The target was HisH, the glutaminase subunit of bacterial imidazole glycerol phosphate synthase.

Target sequence: MITIVDYGGGNLTSVARAVSFLGFTPCITGDADEIRTADRIIFPGVGAAGAAMTAMEQGGIDLAMKEAFNAGVPMLGICVGCQIIMDQSQENDAVCLGLIPGEVRAFPQRMPSPEGGRLKVPHMGWNGLTVIRDHPLLQGVKKDDEFYFVHSYFPVPKDEGAVFGTTDYGVSFTSALGMDNLFATQFHLEKSGEPGLLILKNFCVWKPC

Starting minibinder, 65 residues: GISKVELLEELAEEYQDEDPDLAYAFAMMAYAEAKNEEIYDYFFPDEATRKEAERIFLEEYAKRQ

Backbone model:
């Protein structure tokens, strides 16, 4: 059973549909006790990291997720999920879960486009992934695979050992990161077609130890 | 004139703030137009949003030819 954390964010149905398509049983829940005893956890999200953190704290989900991480439960963050695992975010100076040391930064203003003019923020659309380090979740990802992005901020881990993949959009930014039983992507696995489903499938069978 | 992919990308940007689901529909249509239409079918469960995106795209595309 794959637990999908509901802290009021969107896209829960899309993630559950992808998990079901892969042949696994999704369970959407905002109950801290269910999260605390989960076999595997996906925490998706959209919007601002601070709003996500506020919603999690109101339900005790933040503590349940920290307990699950420390217990070695396999965990996967998607989009905002890859940001709230940092210590803090520049977006409204939010304090986050602090599971992986680092911060969340905004894209620079006025990023030059190779085509002339400036790159727009948010970074929106399909873009690639440069795999920096092998990871079980990235097995089978091809160099020309593309994923769906929509974000204005990105994670910056303190330890380069936490970086598993990067993406170019004006700057090179961390788009796949992890530590121990935790992995996360800036891109939407549930919206990226076959390459996204591949990573989701790898997570559903992942044994981090 | 504007290509289908370029217009779909512009529409995705236009709707991102006010209707993120519709913006995703345009972004997916752009990607499917360029690469792989099969992805679109099973990752887009909201039929009403898909039909609305197609309607808007066809109308705007006709205007810009």
């Amino acid at each position: 059973m794959i637990t999908i954390v509901d802290y009021g964010g969107g896209n829960l149905t899309s993630v559950a549909r992808a998990v079901s398509f892969l042949g696994f049983t999704p369970c959407i829940t905002g109950d801290a006790d269910e999260i605390r005893t989960a076999d595997r956890i996906i925490f998706p999200g959209v919007g601002a990291a601070g709003a996500a953190m506020t919603a999690m704290e109101q339900g005790g989900i933040d503590l349940a997720m920290k307990e699950a991480f420390n217990a070695g439960v396999p965990m996967l963050g998607i989009c905002v999920g890859c940001q709230i695992i940092m210590d803090q975010s520049q977006e409204n100076d939010a304090v986050c879960l602090g599971l992986i040391p680092g911060e969340v930064r905004a894209f620079p203003q006025r990023m030059p486009s190779p085509e002339g003019g400036r790159l727009k923020v948010p970074h929106m659309g399909w873009n690639g992934l440069t795999v920096i380090r092998d990871h079980p979740l990235l097995q089978g990802v091809k160099k020309d695979d593309e994923f769906y992005f929509v974000h204005s901020y990105f994670p910056v881990p303190k330890d380069e050992g936490a970086v598993f993949g990067t993406t170019d959009y004006g700057v090179s930014f961390t788009s796949a990161l992890g530590m121990d039983n935790l992995f996360a992507t800036q891109f939407h696995l549930e919206k990226s077609g076959e390459p996204g489903l591949l990573i989701l499938k790898n997570f559903c069978v992942w044994k981090p130890c | 004139g504007i290509s289908k992919v370029e217009l779909l990308e512009e529409l995705a940007e236009e709707y991102q703030d006010e209707d993120p689901d519709l913006a995703y529909a345009f972004a997916m249509m752009a990607y499917a137009e360029a690469k792989n239409e099969e992805i679109y079918d099973y990752f887009f469960p909201d039929e009403a949003t898909r039909k609305e995106a197609e309607r808007i795209f066809l109308e705007e595309y006709a205007k810009r030819q």

The target's site comprised strand residues, including M124, W126, Y148 and V150, loop residues, including K120 to P122, E146 and E190 to G193, and the helical residues R17, A18, F21, E194 and L197. Each trial mutated the incumbent, the best binder up to that point. All structures and binding effects were computed, and none was measured.

## Trial 1

Predicted binding of the target improved after M to L at position 28, which was carried forward. Both side chains, in binder helix 2, lay against target W126. Branched leucine may have fitted the indole ring better, although it made no new contact.

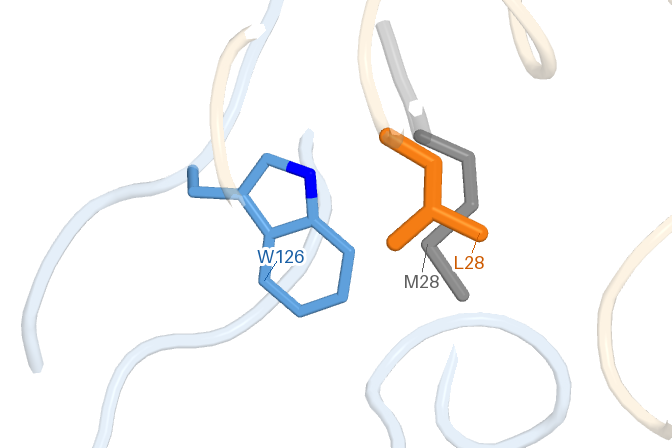
M to L at position 28 beside target W126, with the old side chain gray, the new one orange and the target blue. In every panel, a dashed line is a polar contact in that particular model; only those that persist from model to model count as bonds in the text.

## Trial 2

With Q to Y at position 16, A to I at 23 and P to A at 45 introduced, predicted affinity fell sharply. Binder Q16 (helix 1) had rested on target M124, A23 (helix 2) had grazed it, and the loop backbone at P45 had hydrogen-bonded to target R17. The variant could not be placed reliably. Crowding around M124 was plausible, but no mutation was isolated.

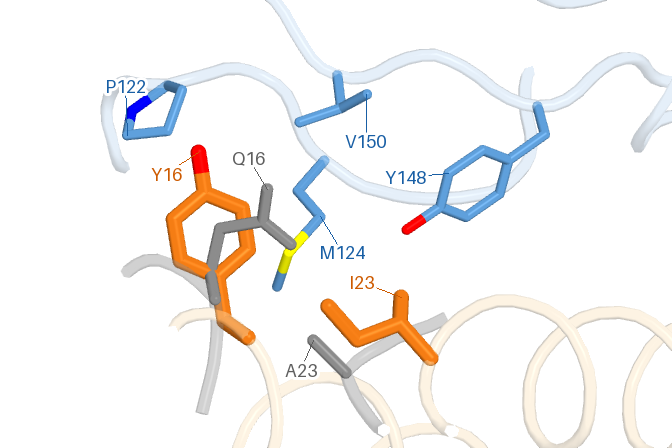
Q to Y at position 16 and A to I at 23, with target P122, M124, Y148 and V150.

## Trial 3

The variant with E to Y at position 13 showed improved predicted binding and became the incumbent. In helix 1, glutamate had formed a salt bridge with target K120. Tyrosine still lay against K120, but also reached target P122 and M124 and hydrogen-bonded to the P122 backbone. Covering this largely nonpolar patch apparently outweighed the lost charge pair.

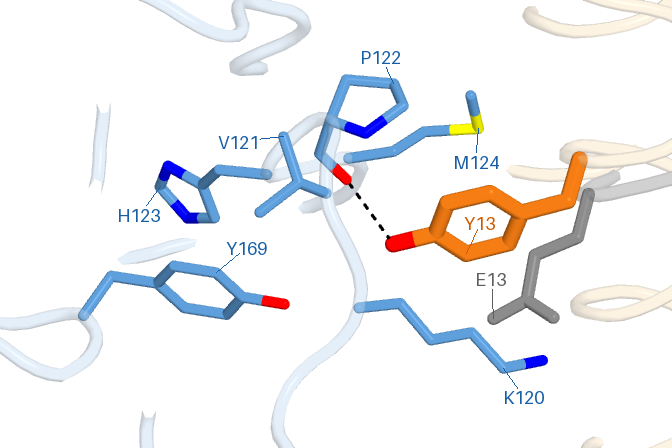
E to Y at position 13, with target K120 to M124 and Y169.

## Trial 4

Modelled binding after Y to L at position 40 deteriorated greatly, and no dependable binding mode emerged. This loop tyrosine had only brushed target L197, so its contacts did not explain the loss.

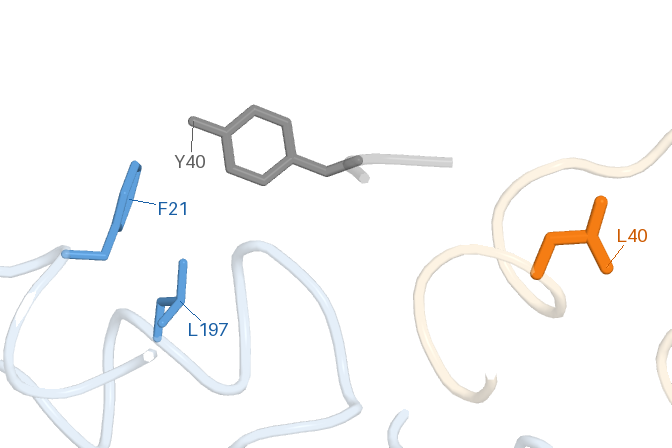
Y to L at position 40, overlaid on the incumbent's pose, with target F21 and L197.

## Trial 5

With L to M at position 28, Y to K at 40 and F to D at 43 introduced, computed affinity fell. Methionine stayed on target W126, and lysine formed a salt bridge with target E194. Binder loop residue F43 had covered target G193 and L197, whereas aspartate only skimmed G193. Losing that packing and reversing trial 1 may both have contributed.

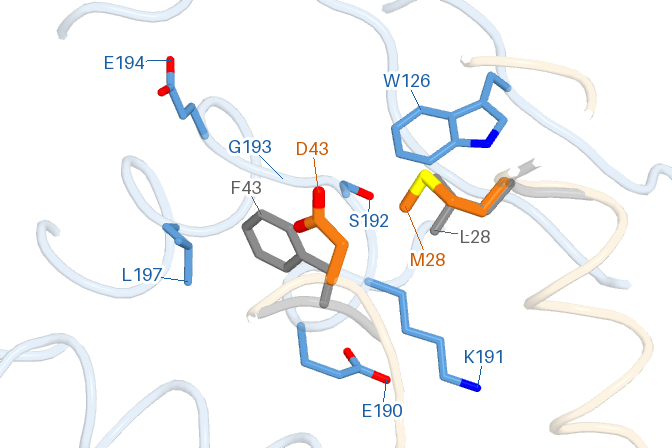
F to D at position 43 and L to M at 28, with target W126, E190 to E194 and L197.

## Trial 6

In predicted binding, the variant with Y to F at position 24 was essentially unchanged, and the incumbent stayed. This helix 2 tyrosine had contacted target Y148 and K191 and hydrogen-bonded to the K191 backbone. Phenylalanine lost the bond, kept the packing and added target W126, suggesting that the hydroxyl was dispensable.

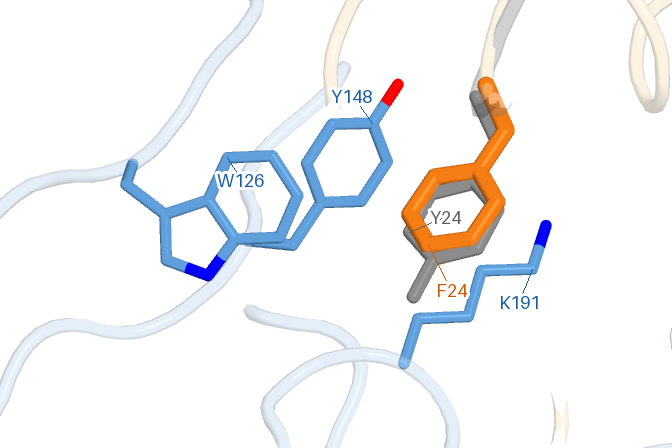
Y to F at position 24, with target W126, Y148 and K191.

## Trial 7

Predicted binding after Y to D at position 24 deteriorated markedly. Aspartate hydrogen-bonded to target Y148 and formed a salt bridge with target K191, but lost the packing and backbone bond to K191. Binder Y31 also lost its hydrogen bond to target E146. The new polar contacts seemingly could not replace the ring.

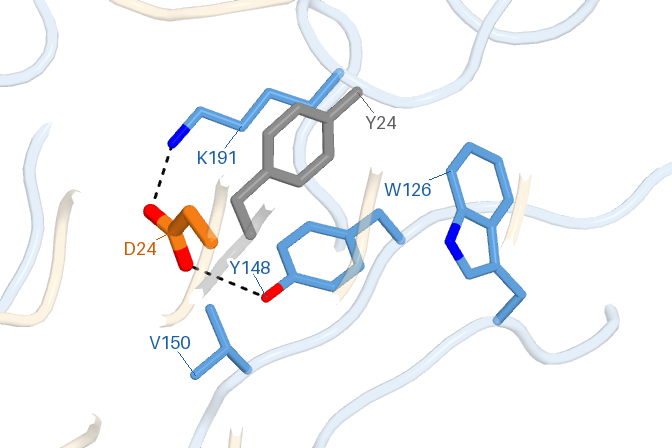
Y to D at position 24, with target W126, Y148, V150 and K191.

## Trial 8

With Y to V at position 24 introduced, expected affinity fell steeply. Valine still met target Y148 and K191, but the bond to the K191 backbone disappeared, as did that between binder Y31 and target E146. Valine was probably too small to substitute for the ring.

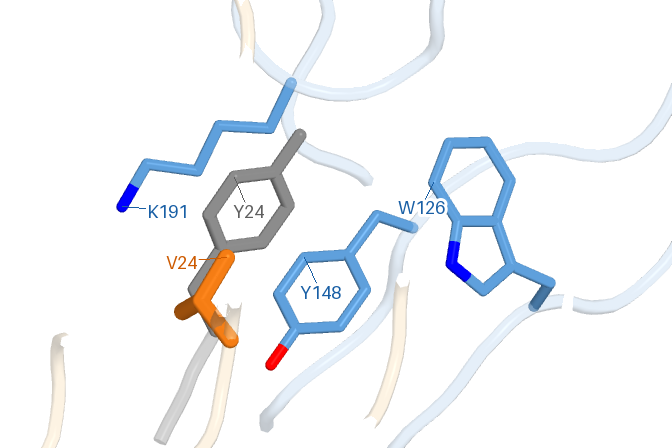
Y to V at position 24, with target W126, Y148 and K191.

## Trial 9

The variant with Q to N at position 16, A to K at 27 and Y to G at 42 was severely impaired in modelled binding and had no credible placement. Binder Q16 had contacted target M124 and V150, A27 (helix 2) target Y148, and Y42 (loop) target F21. A long, charged lysine may have fitted poorly against Y148, but the effects were inseparable.

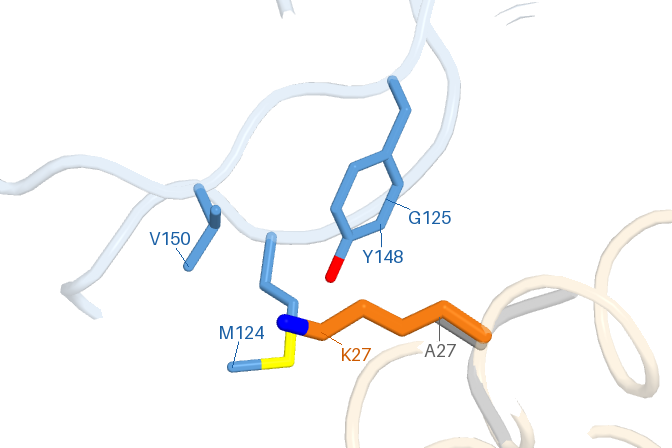
A to K at position 27, overlaid on the incumbent's pose, with target M124, G125, Y148 and V150.

## Trial 10

Computed binding after F to D at position 43 alone deteriorated greatly, leaving the complex uncertain. Phenylalanine had rested on target G193 and L197, a surface that would presumably offer a carboxylate little compensation for shedding water.

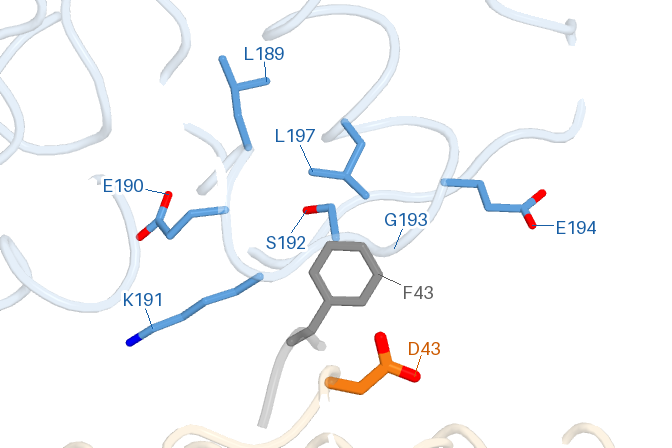
F to D at position 43, overlaid on the incumbent's pose, with target L189 to E194 and L197.

## Trial 11

With Y to L at position 24 introduced, predicted affinity fell sharply, and no reliable arrangement was found. Hydrophobicity alone appeared insufficient against target Y148 and K191, where a flat ring had lain.

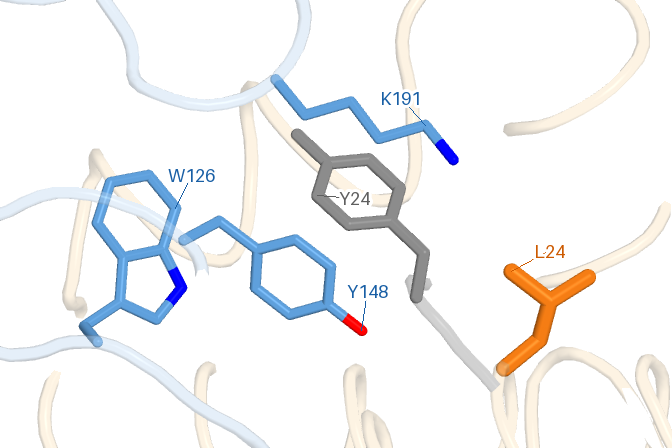
Y to L at position 24, overlaid on the incumbent's pose, with target W126, Y148 and K191.

## Trial 12

The variant with Y to T at position 24 was strongly impaired in predicted binding. Like valine, threonine still touched target Y148 and K191 without the backbone bond. Since phenylalanine had also lacked that bond, the missing ring was the likelier cause.

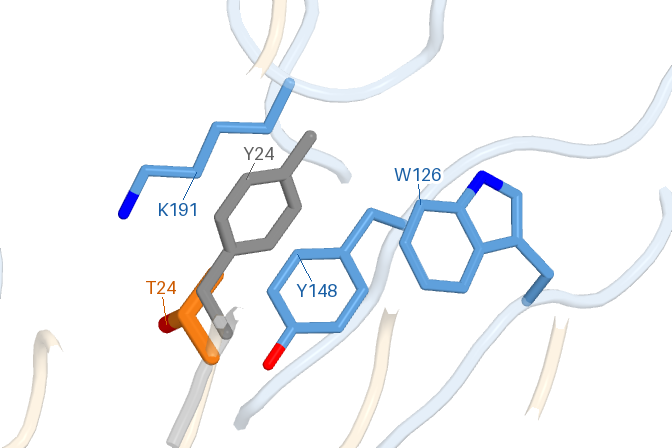
Y to T at position 24, with target W126, Y148 and K191.

## Trial 13

Modelled binding after F to I at position 43 remained comparable, and the mutation was not kept. Isoleucine retained target L197 and exchanged G193 for F21, while binder Y24 gained target W126. An aliphatic side chain thus seemed adequate here.

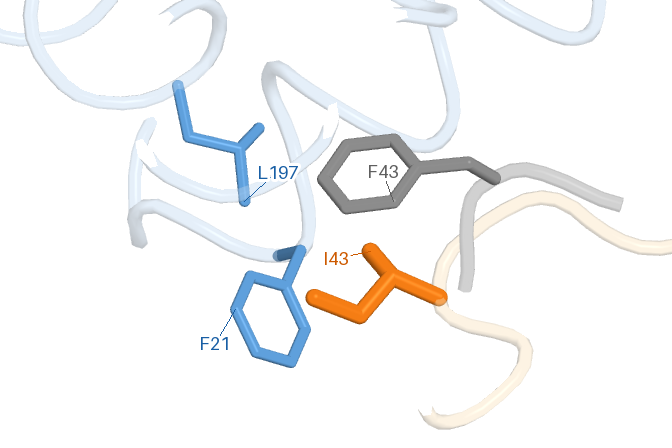
F to I at position 43, with the incumbent overlaid on the new pose beside target F21 and L197.

## Trial 14

With F to Y at position 43 introduced, computed affinity held steady, and the incumbent remained. Tyrosine left target L197 and lay against W126, S192 and G193, while binder F44 gained target R17 and F21. These gains may have balanced the loss.

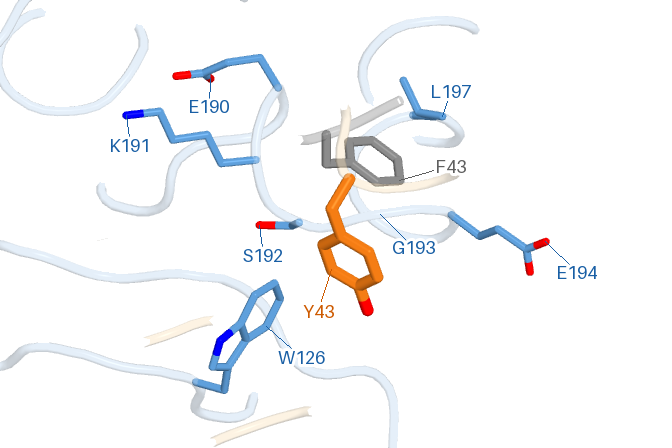
F to Y at position 43, with target W126, E190 to E194 and L197.

## Trial 15

In predicted binding, the variant with F to E at position 43 was heavily impaired. The binder adopted a different orientation, with glutamate paired to target R118 instead of covering G193 and L197. As with aspartate, negative charge appeared unsuited to the original patch, which adjoined target E190 and E194.

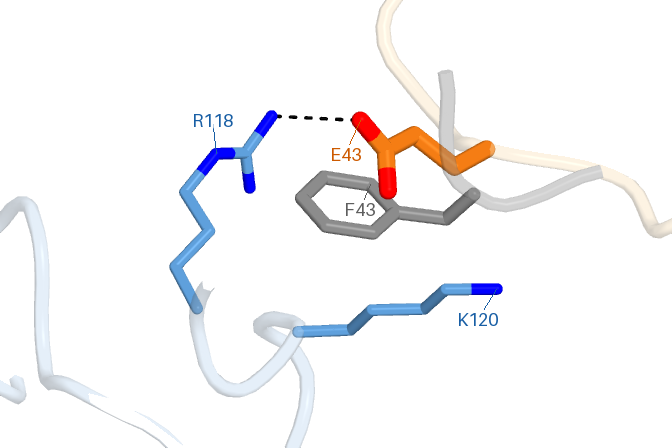
F to E at position 43, with the incumbent overlaid on the new pose beside target R118 and K120.

## Trial 16

Predicted binding after Q to V at position 16, Y to K at 40 and Y to T at 42 improved greatly, and all three were carried forward. Valine kept target M124 and traded V150 for P122, a nonpolar match. Threonine contacted target G193, E194 and L197 in place of F21, and lysine lightly touched E194 rather than L197. Binder A12 also gained target M124, and binder Y24 and F43 gained target W126. Better overall seating was plausible, but no single mutation could be credited.

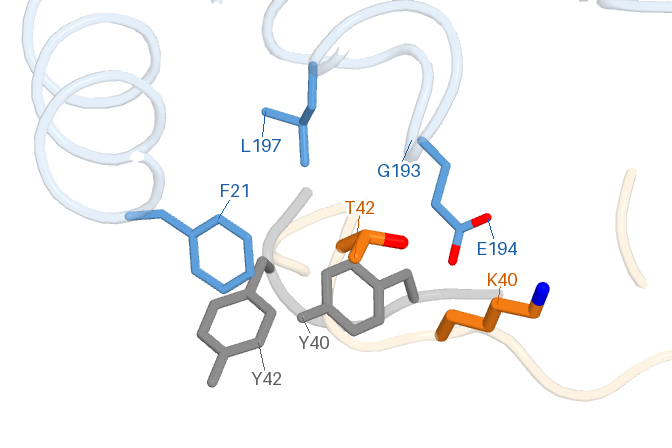
Y to T at position 42 and Y to K at 40, with target F21, G193, E194 and L197.

## Trial 17

With K to M at position 40 introduced, expected affinity fell. Both side chains only grazed target E194, so the contacts gave no clear explanation. Lysine may have offered longer-range attraction to that glutamate.

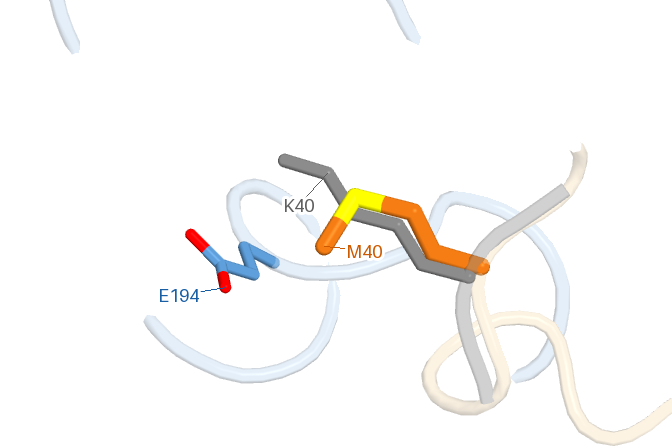
K to M at position 40, with target E194.

## Trial 18

The variant with V to I at position 16, A to I at 27 and F to T at 43 was greatly impaired in computed binding. Binder I16 shifted from target P122 to V150, and I27 pressed against target M124 and Y148 where alanine had made only light contact. Threonine lost phenylalanine's hold on target W126, S192 and G193, and binder T42 lost its packing too. The loop's disengagement may have caused the decline, though no mutation was tested alone.

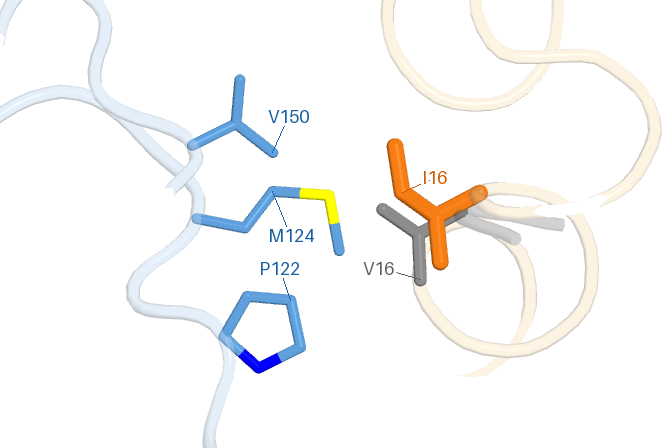
V to I at position 16, with target P122, M124 and V150.

## Final design

The best design came from trial 16 and was predicted to bind far better than the start. It carried E to Y at position 13, Q to V at 16, M to L at 28, Y to K at 40 and Y to T at 42.

Final sequence: GISKVELLEELAYEYVDEDPDLAYAFALMAYAEAKNEEIKDTFFPDEATRKEAERIFLEEYAKRQ

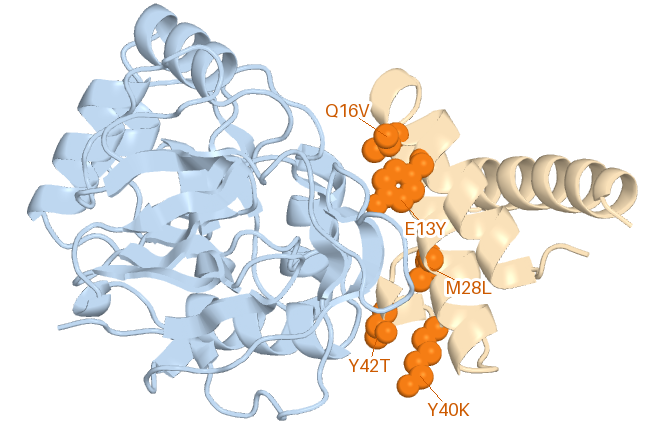
The final complex, with the target pale blue, the binder pale orange and side chains differing from the start as orange spheres.

## What the target favored

The predictions favored broad nonpolar packing from both binder helices and the loop. In helix 1, they preferred tyrosine at position 13 across target K120, P122 and M124, with A12 and V16 alongside. In helix 2, they favored an aromatic ring at 24 against target Y148 and K191, and leucine over methionine at 28 against target W126. Binder Y31 contacted target W126 and E146, and binder F44 covered target R17, A18, F21 and L197, but neither was varied.

In the loop, position 43 accepted phenylalanine, isoleucine or tyrosine, and lysine outperformed methionine at 40. Binder V16, K40 and T42 were favored as a set. The predictions disfavored non-aromatic residues at 24, acidic residues at 43 and leucine at 40. Enlarging binder A23 or A27 warranted caution, although this was tried only in combinations. New salt bridges did not compensate for lost ring packing at 24 or 43.